Mutating a nanobody against a Rhodococcus carrier domain-containing protein

The starting design is a 113-residue nanobody that sits against a largely helical face of a carrier domain-containing protein from Rhodococcus. All structures and outcomes here come from prediction, not from binding measurements.

Target: MQRSQFDSVLAALAPESVVAPDRPFSQSSIDSLGVVNILVAIEDAFGVEFDEQSLTAGMALSPDVLFDTVSNLAAA

Starting nanobody: DVQLVESGGGLVQPGGSLRLSCAASESISGIKALAWYRQGPGEQRELVAVILRSGVAFYADSVKGRFTISRDNAKNMVYLLMSNLRPEDTAVYYCNRLSGGPWGQGTQVTVSS

A model of the two together, with the target as the first chain:
């Protein structure tokens, strides 16, 4: 539903990740602190909640997987 | 809104230690992520450490192994224990929710010989 809005939030915090949306965060220059920062910013922007397991494991996500996850949380 | 007030800053020699405190105006037990930020002279504010409700913590690479964030939900306090301080740690330190909230006045840490 809001890929452009999602990309806006992501670009503010990790602009390199927007241009490689199938790449896991673990394969980019961002660290786990940066990923937690992104995830919490997405919670606020889209009114969703990640559990702590998702917050701690966020480095394995890619922007594409994250968008799908957020879209499913927001729809349910 | 929860108000967060920082304290514990000061002048310290390189290699020294300080413990910063952050007092909350209301319960922090429901706040998922609390953080310390810092802003050096002429620099943008940067995220230093995050602590989740469970106590799991994340750190910037520049402070890993030297800084420890903790939270005491019963006392509505967040702490930053800083050890082996370096001149580049000189900054105003701020406590906040990870995603938003008003900024306090901060607490100045100066690391100088």
């Amino acid at each position: 539903m809001q890929r452009s809005q999602f990309d806006s939030v992501l670009a503010a915090l990790a602009p390199e990740s927007v241009v490689a949306p199938d790449r896991p965060f673990s394969q980019s220059s961002i660290d786990s602190l940066g990923v937690v920062n992104i995830l919490v910013a997405i919670e606020d922007a889209f009114g969703v909640e990640f559990d702590e397991q998702s917050l701690t494991a966020g480095m394995a996500l890619s922007p594409d997987v994250l968008f799908d996850t957020v879209s499913n949380l927001a729809a349910a | 809104d929860v108000q967060l007030v920082e304290s514990g800053g000061g002048l310290v020699q390189p290699g020294g230690s300080l413990r910063l405190s952050c007092a909350a105006s209301e319960s922090i037990s429901g706040i998922k992520a609390l953080a310390w930020y810092r802003q050096g002279p002429g620099e943008q504010r940067e995220l230093v450490a995050v602590i989740l409700r469970s106590g799991v913590a994340f750190y910037a690479d520049s402070v890993k192994g030297r800084f420890t964030i903790s939270r005491d939900n019963a006392k509505n306090m967040v702490y930053l224990l800083m050890s082996n301080l370096r001149p580049e740690d000189t900054a105003v330190y701020y406590c906040n929710r990870l995603s938003g909230g008003p900024w306090g006045q901060g607490t100045q840490v100066t690391v100088s010989s």

The nanobody's CDR2 and CDR3 loops cover a hydrophobic patch formed by target Leu33, Val36, Val40 and Leu55. At its acidic rim, CDR1 meets target Glu43 and CDR2 meets target Glu52. Every mutation is in the nanobody, and each mutant is compared with the parent sequence, the best design so far.

What does L98N do to a CDR3 leucine resting on target Val36, Asn37 and Val40? The mutant scores below the parent sequence. Asn98 keeps only Val40, probably because a polar amide covers this surface poorly.

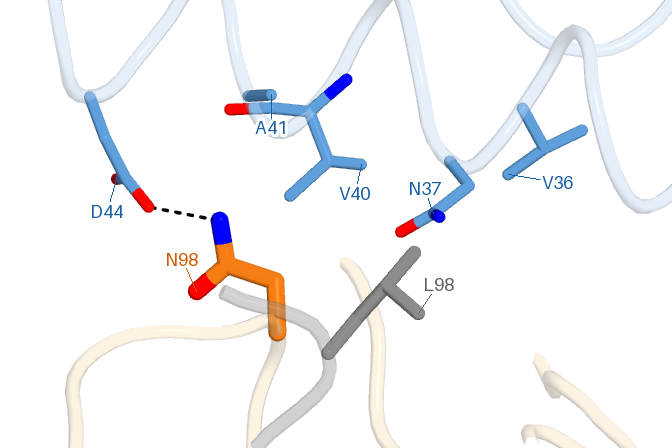
L98N beside target Val36, Asn37 and Val40, with the old side chain gray, the new one orange and target residues blue. Only one of the repeated predictions is pictured each time, with dashes for its possible hydrogen bonds; the description keeps to bonds found in a majority of the models.

How does S29A + L98F + S99P fare, given that Ser29 has no stable contact, Leu98 meets those same three residues and Ser99 touches target Val40? It is predicted to be damaging. The mutated positions keep their partners, while binder Lys32 leaves target Leu55, so the contacts identify no clear culprit.

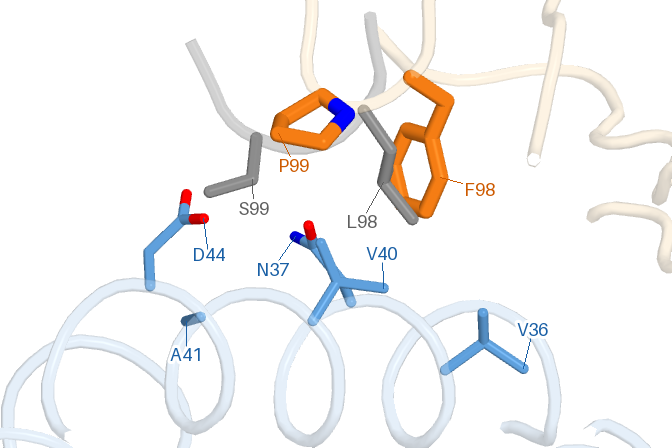
L98F and S99P near target Val36, Asn37 and Val40.

What follows F58P, which replaces a CDR2 ring lying across target Ser32, Leu33, Val36 and Thr56? It is expected to reduce affinity sharply. Proline reaches only Leu33, suggesting that the broad aromatic surface matters, though proline may also strain the backbone.

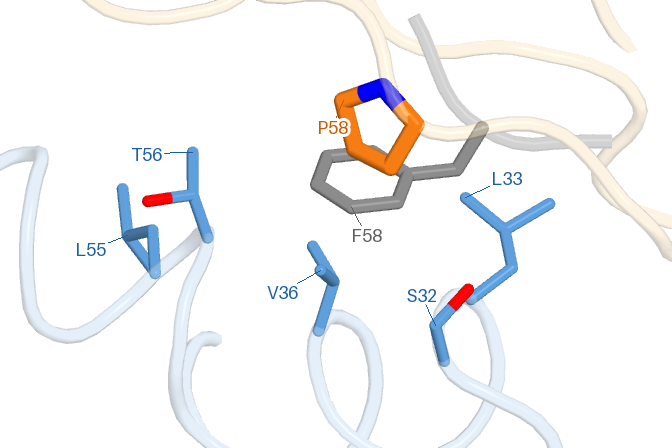
F58P with target Ser32, Leu33, Val36 and Thr56.

What about S54P + L98I, where Ser54 hydrogen-bonds to target Glu52 and Leu98 spans target Val36, Asn37 and Val40? This pair scores below the parent sequence. Pro54, lacking a hydroxyl and a backbone NH, loses the bonds, and Ile98 retains only Val40. Either loss could outweigh a new salt bridge from binder Arg53 to target Glu52.

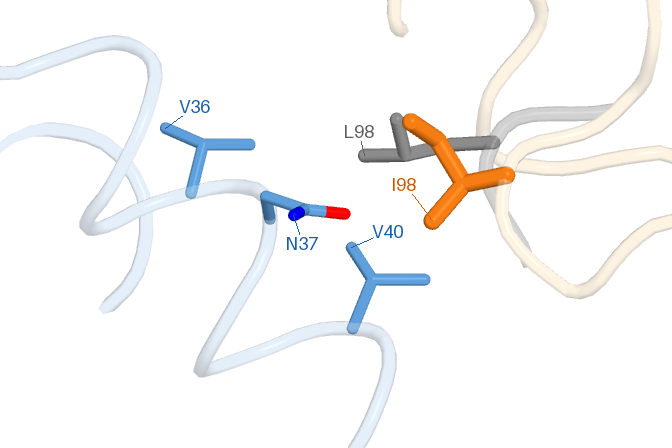
L98I next to target Val36, Asn37 and Val40.

How does V50D + S54W + L98Y affect positions that meet, respectively, target Leu33, Glu52 and the helix around Val36? It is predicted to be severely damaging. No reliable binding arrangement emerges, so contacts cannot explain the result, although a charge beside hydrophobic Leu33 is one plausible cost.

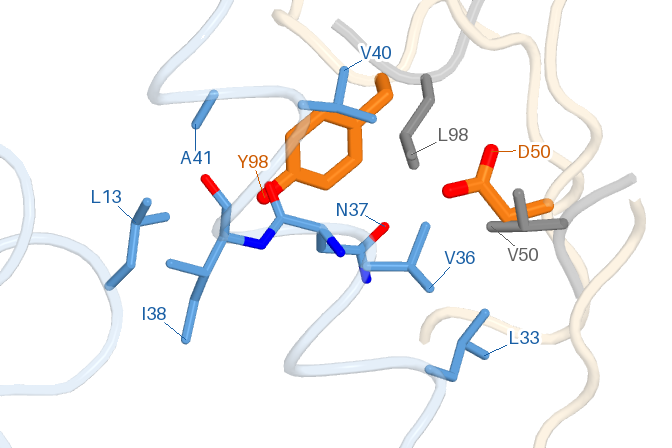
L98Y and V50D near target Leu33, Val36, Asn37 and Val40.

Binder Lys32 forms a salt bridge with target Glu43, bonds to the Phe50 backbone and touches Leu55. Binder Leu52 meets target Glu52 and Leu55, and binder Ser99 meets target Val40. What comes of K32R + L52F + S99P? It scores above the parent sequence and replaces it. Arg32 bridges both target Glu43 and Glu49 while keeping the backbone bond, Phe52 covers target Val36, Val40 and Leu55, and Pro99 adds target Asp44. Wider charge pairing and fuller hydrophobic coverage probably help, but no single mutation can be credited.

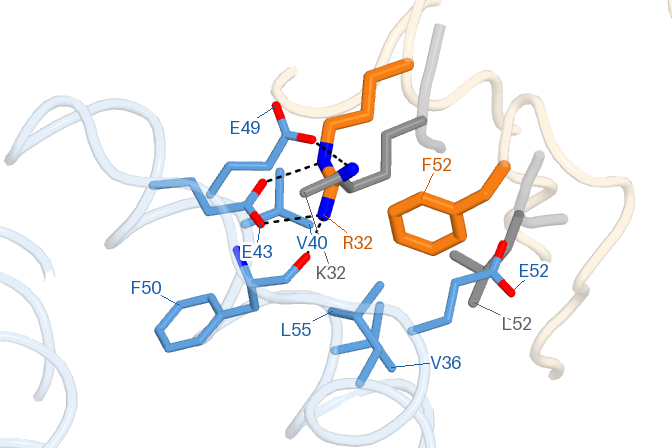
K32R and L52F among target Val36, Val40, Glu43, Glu49 and Leu55.

What happens when F58Y adds a hydroxyl to the ring now touching target Val36, Leu55 and Thr56? The mutant scores far below the parent sequence. Tyr58 contacts target Leu33 and Thr56, while binder Arg32 loses target Glu49 and binder Phe52 loses target Val36. Accommodating the hydroxyl may shift the whole interface.

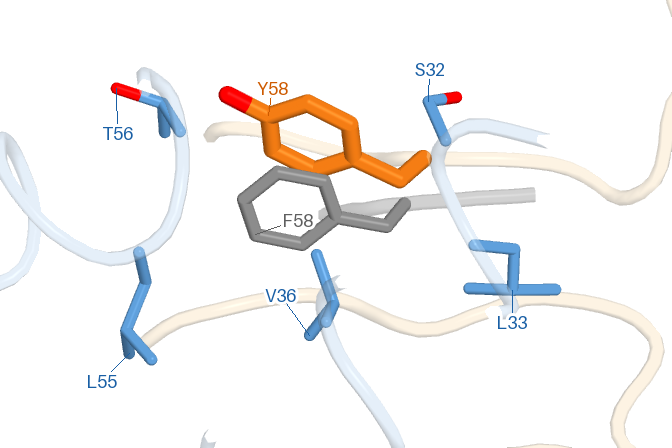
F58Y beside target Leu33, Val36, Leu55 and Thr56.

How does Y59R compare, at a CDR2 tyrosine that grazes target Ser32 and Leu33? It is predicted to be tolerated, and the parent sequence stays. Arg59 brushes the same residues, apparently too peripheral for its charge to matter.

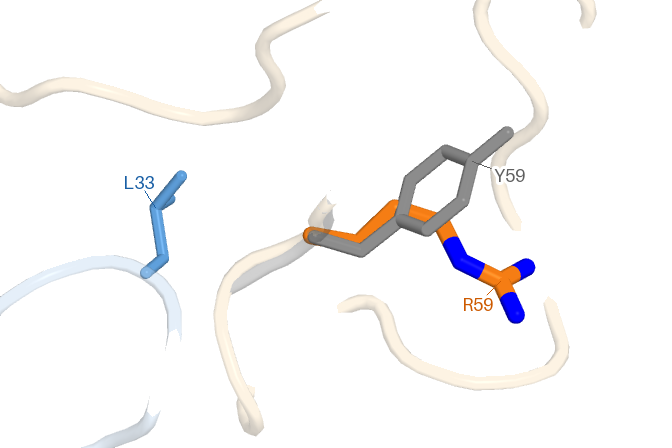
Y59R near target Leu33.

And F52M + Y59F, changing that tyrosine and the ring over target Val36, Val40 and Leu55? The mutant scores about level and is not kept. Met52 holds Val40 and Leu55, and Phe59 skims target Leu33. A long, flexible hydrophobic chain seems able to stand in for the ring.

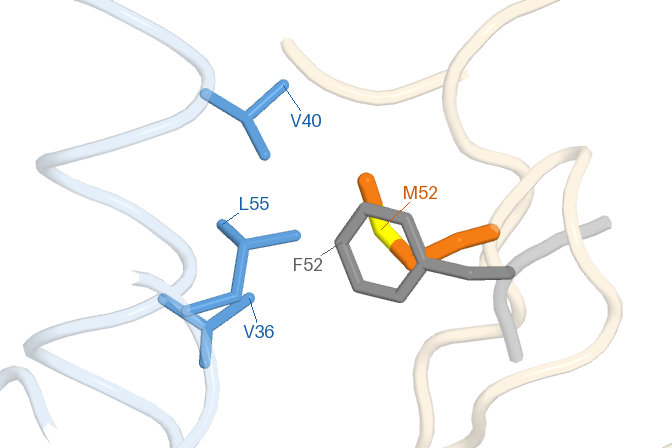
F52M with target Val36, Val40 and Leu55.

What does R32M + F58Y do, with Arg32 paired to target Glu43 and Glu49 and Phe58 against target Val36, Leu55 and Thr56? It is expected to reduce affinity greatly. Met32 lies against target Asp51, Glu52 and Leu55, and Tyr58 bonds to the target Thr56 backbone. Losing the salt bridges may hurt, but F58Y alone already carries a large penalty.

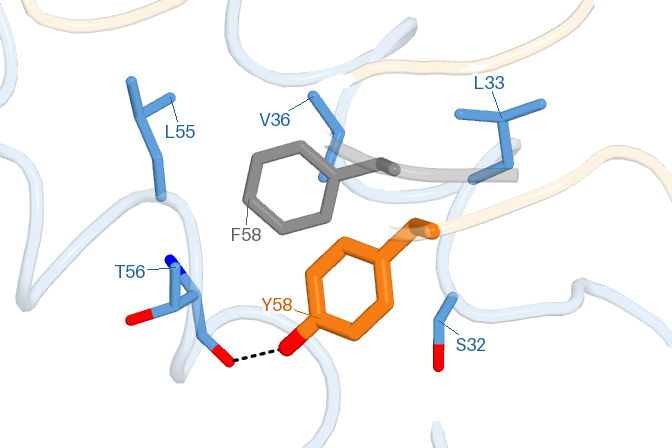
F58Y near target Ser32, Val36 and Thr56.

What is the effect of V56M, at a CDR2 valine that only brushes target Glu52? It is predicted to be advantageous and is carried forward. Met56 settles against target Glu52 and Leu55, probably because its longer chain spans a gap that valine cannot.

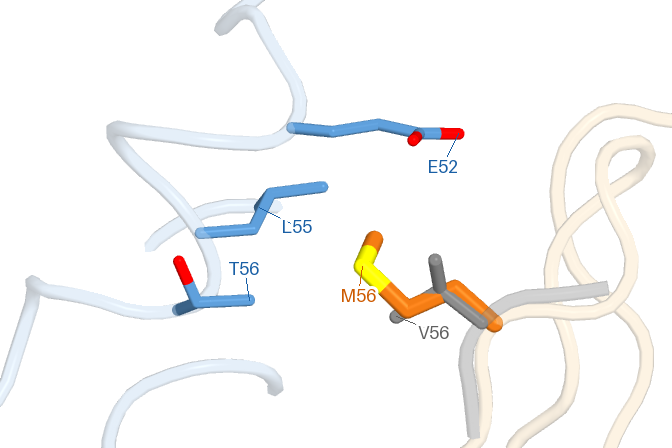
V56M beside target Glu52, Leu55 and Thr56.

How does R32Q + F58Q + P99Q fare, replacing the salt-bridging arginine, the ring on target Val36, Leu55 and Thr56, and the proline against target Asp44? It scores below the parent sequence. Gln32 bonds to the backbone of target Phe50 and Glu52, Gln58 to that of target Thr56, and Gln99 to target Glu43. These hydrogen bonds apparently cannot repay the lost salt bridges and hydrophobic contact.

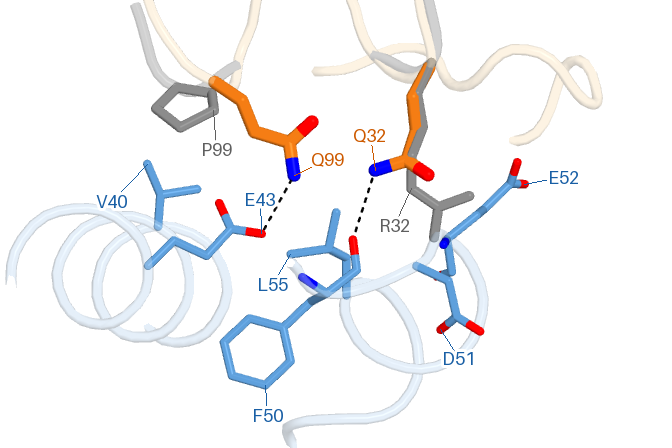
R32Q and P99Q near target Glu43, Phe50 and Glu52, with the old binder overlaid on the new pose.

What of F52I + F58I + P99V, which alters both rings touching target Val36 and Leu55, plus the proline at target Asp44? The combination is predicted to be damaging. Ile52 keeps only target Leu55, Ile58 meets target Leu33 and Val36, and Val99 adds target Val40 and Ala41. The smaller isoleucines likely cover the patch less fully.

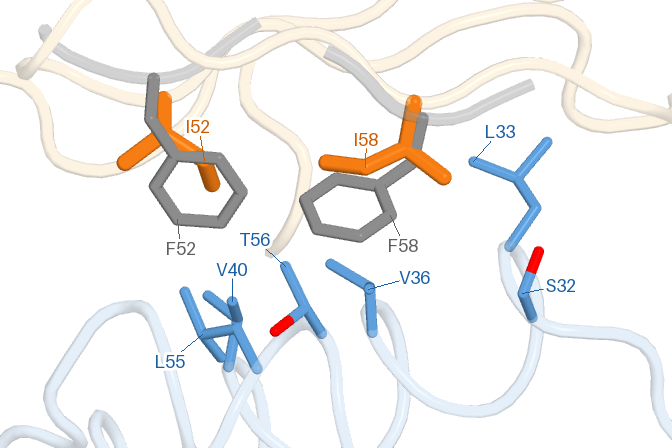
F58I and F52I facing target Leu33, Val36, Val40 and Leu55.

Where does A33F + Y59L land, when Ala33 in CDR1 has no lasting contact and Tyr59 skims target Ser32 and Leu33? It is expected to enhance affinity and becomes the parent sequence. Phe33 reaches target Val40 and Leu55, binder Met56 shifts to target Thr56, and Leu59 stays marginal. The new ring plausibly fills unused space, though it is not tested alone.

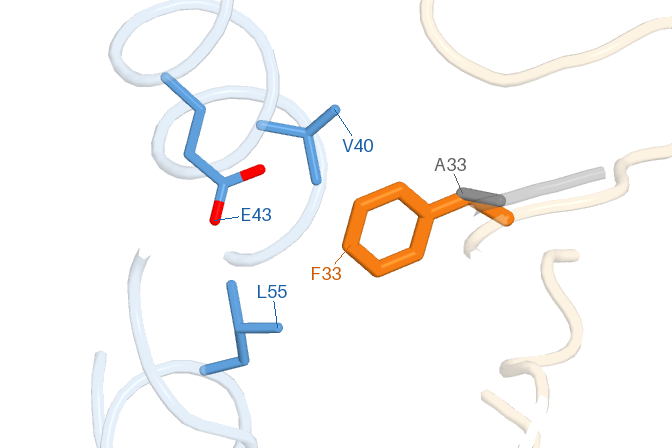
A33F with target Val40, Glu43 and Leu55.

What does F58L change, with the ring now across target Ser32, Leu33, Val36 and Thr56? This mutant scores below the parent sequence. Leu58 holds only Val36, suggesting that hydrophobicity without the ring's breadth is insufficient.

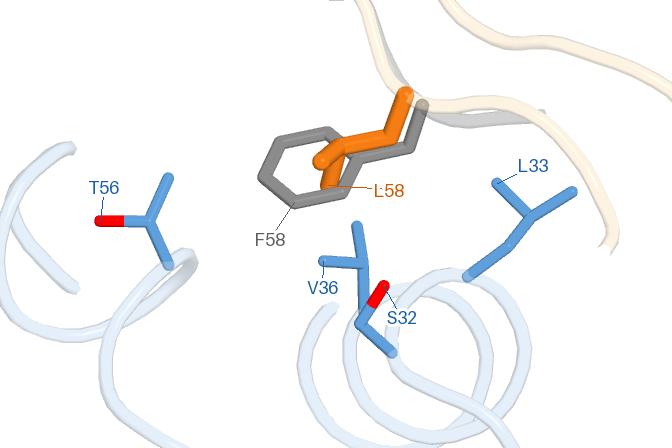
F58L beside target Ser32, Leu33, Val36 and Thr56.

How does R32M + F52V turn out, when Arg32 engages target Glu43, Glu49 and Phe50, and Phe52 covers target Val36, Glu52 and Leu55? It is predicted to be highly damaging. Met32 merely grazes Glu49, and Val52 scarcely reaches Leu55, so two anchors probably weaken together.

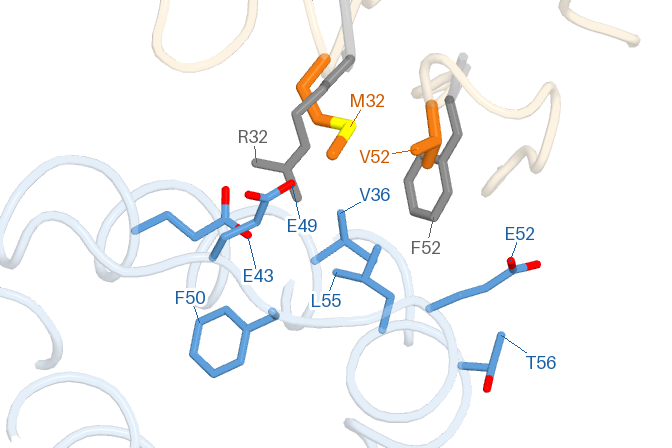
R32M and F52V among target Val36, Glu43, Glu49 and Leu55.

What results from R32S + F52L, starting from those same contacts? It scores far below the parent sequence. Ser32 has no stable partner and Leu52 touches only target Glu52. Serine is presumably too short to reach the acidic rim, while leucine covers less of the patch.

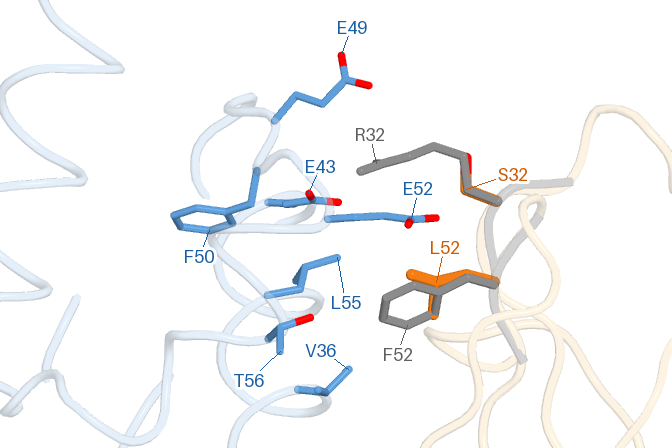
F52L and R32S near target Val36, Glu43, Glu52 and Leu55.

The best design overall carries K32R + A33F + L52F + V56M + Y59L + S99P. It scores far above the starting nanobody, with a confidently predicted interface.

Final nanobody: DVQLVESGGGLVQPGGSLRLSCAASESISGIRFLAWYRQGPGEQRELVAVIFRSGMAFLADSVKGRFTISRDNAKNMVYLLMSNLRPEDTAVYYCNRLPGGPWGQGTQVTVSS

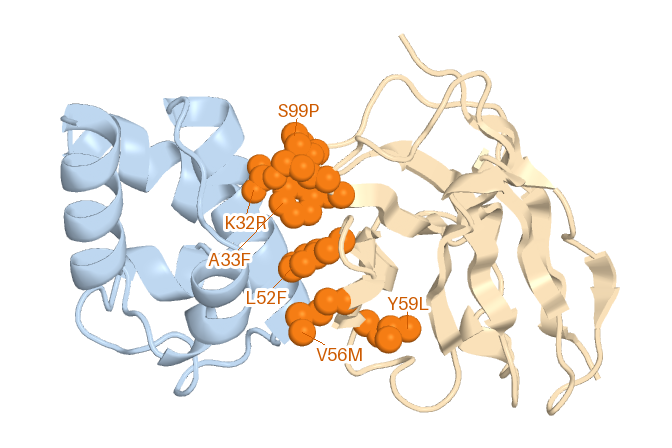
The final complex, with the target pale blue, the binder pale orange and side chains that differ from the start as orange spheres.

The predictions favor large hydrophobic side chains over target Leu33, Val36, Val40 and Leu55. In the binder, that means phenylalanine at 58 above all, phenylalanine at 33, phenylalanine or perhaps methionine at 52, methionine at 56 and leucine at 98, with Leu47 and Val50 retained against target Leu33. At the acidic rim, they favor binder Arg32 pairing with target Glu43 and binder Ser54 bonding to target Glu52. Binder Pro99 fits beside target Asp44, and position 59 appears permissive. The evidence for 32, 33, 50, 52, 54 and 99 comes only from combined mutations, and 47 is never varied.

The predictions disfavor every tested replacement of binder Phe58, even tyrosine, along with mutants that remove the positive charge at 32, put a small branched residue at 52 or trade hydrophobic coverage for polar groups.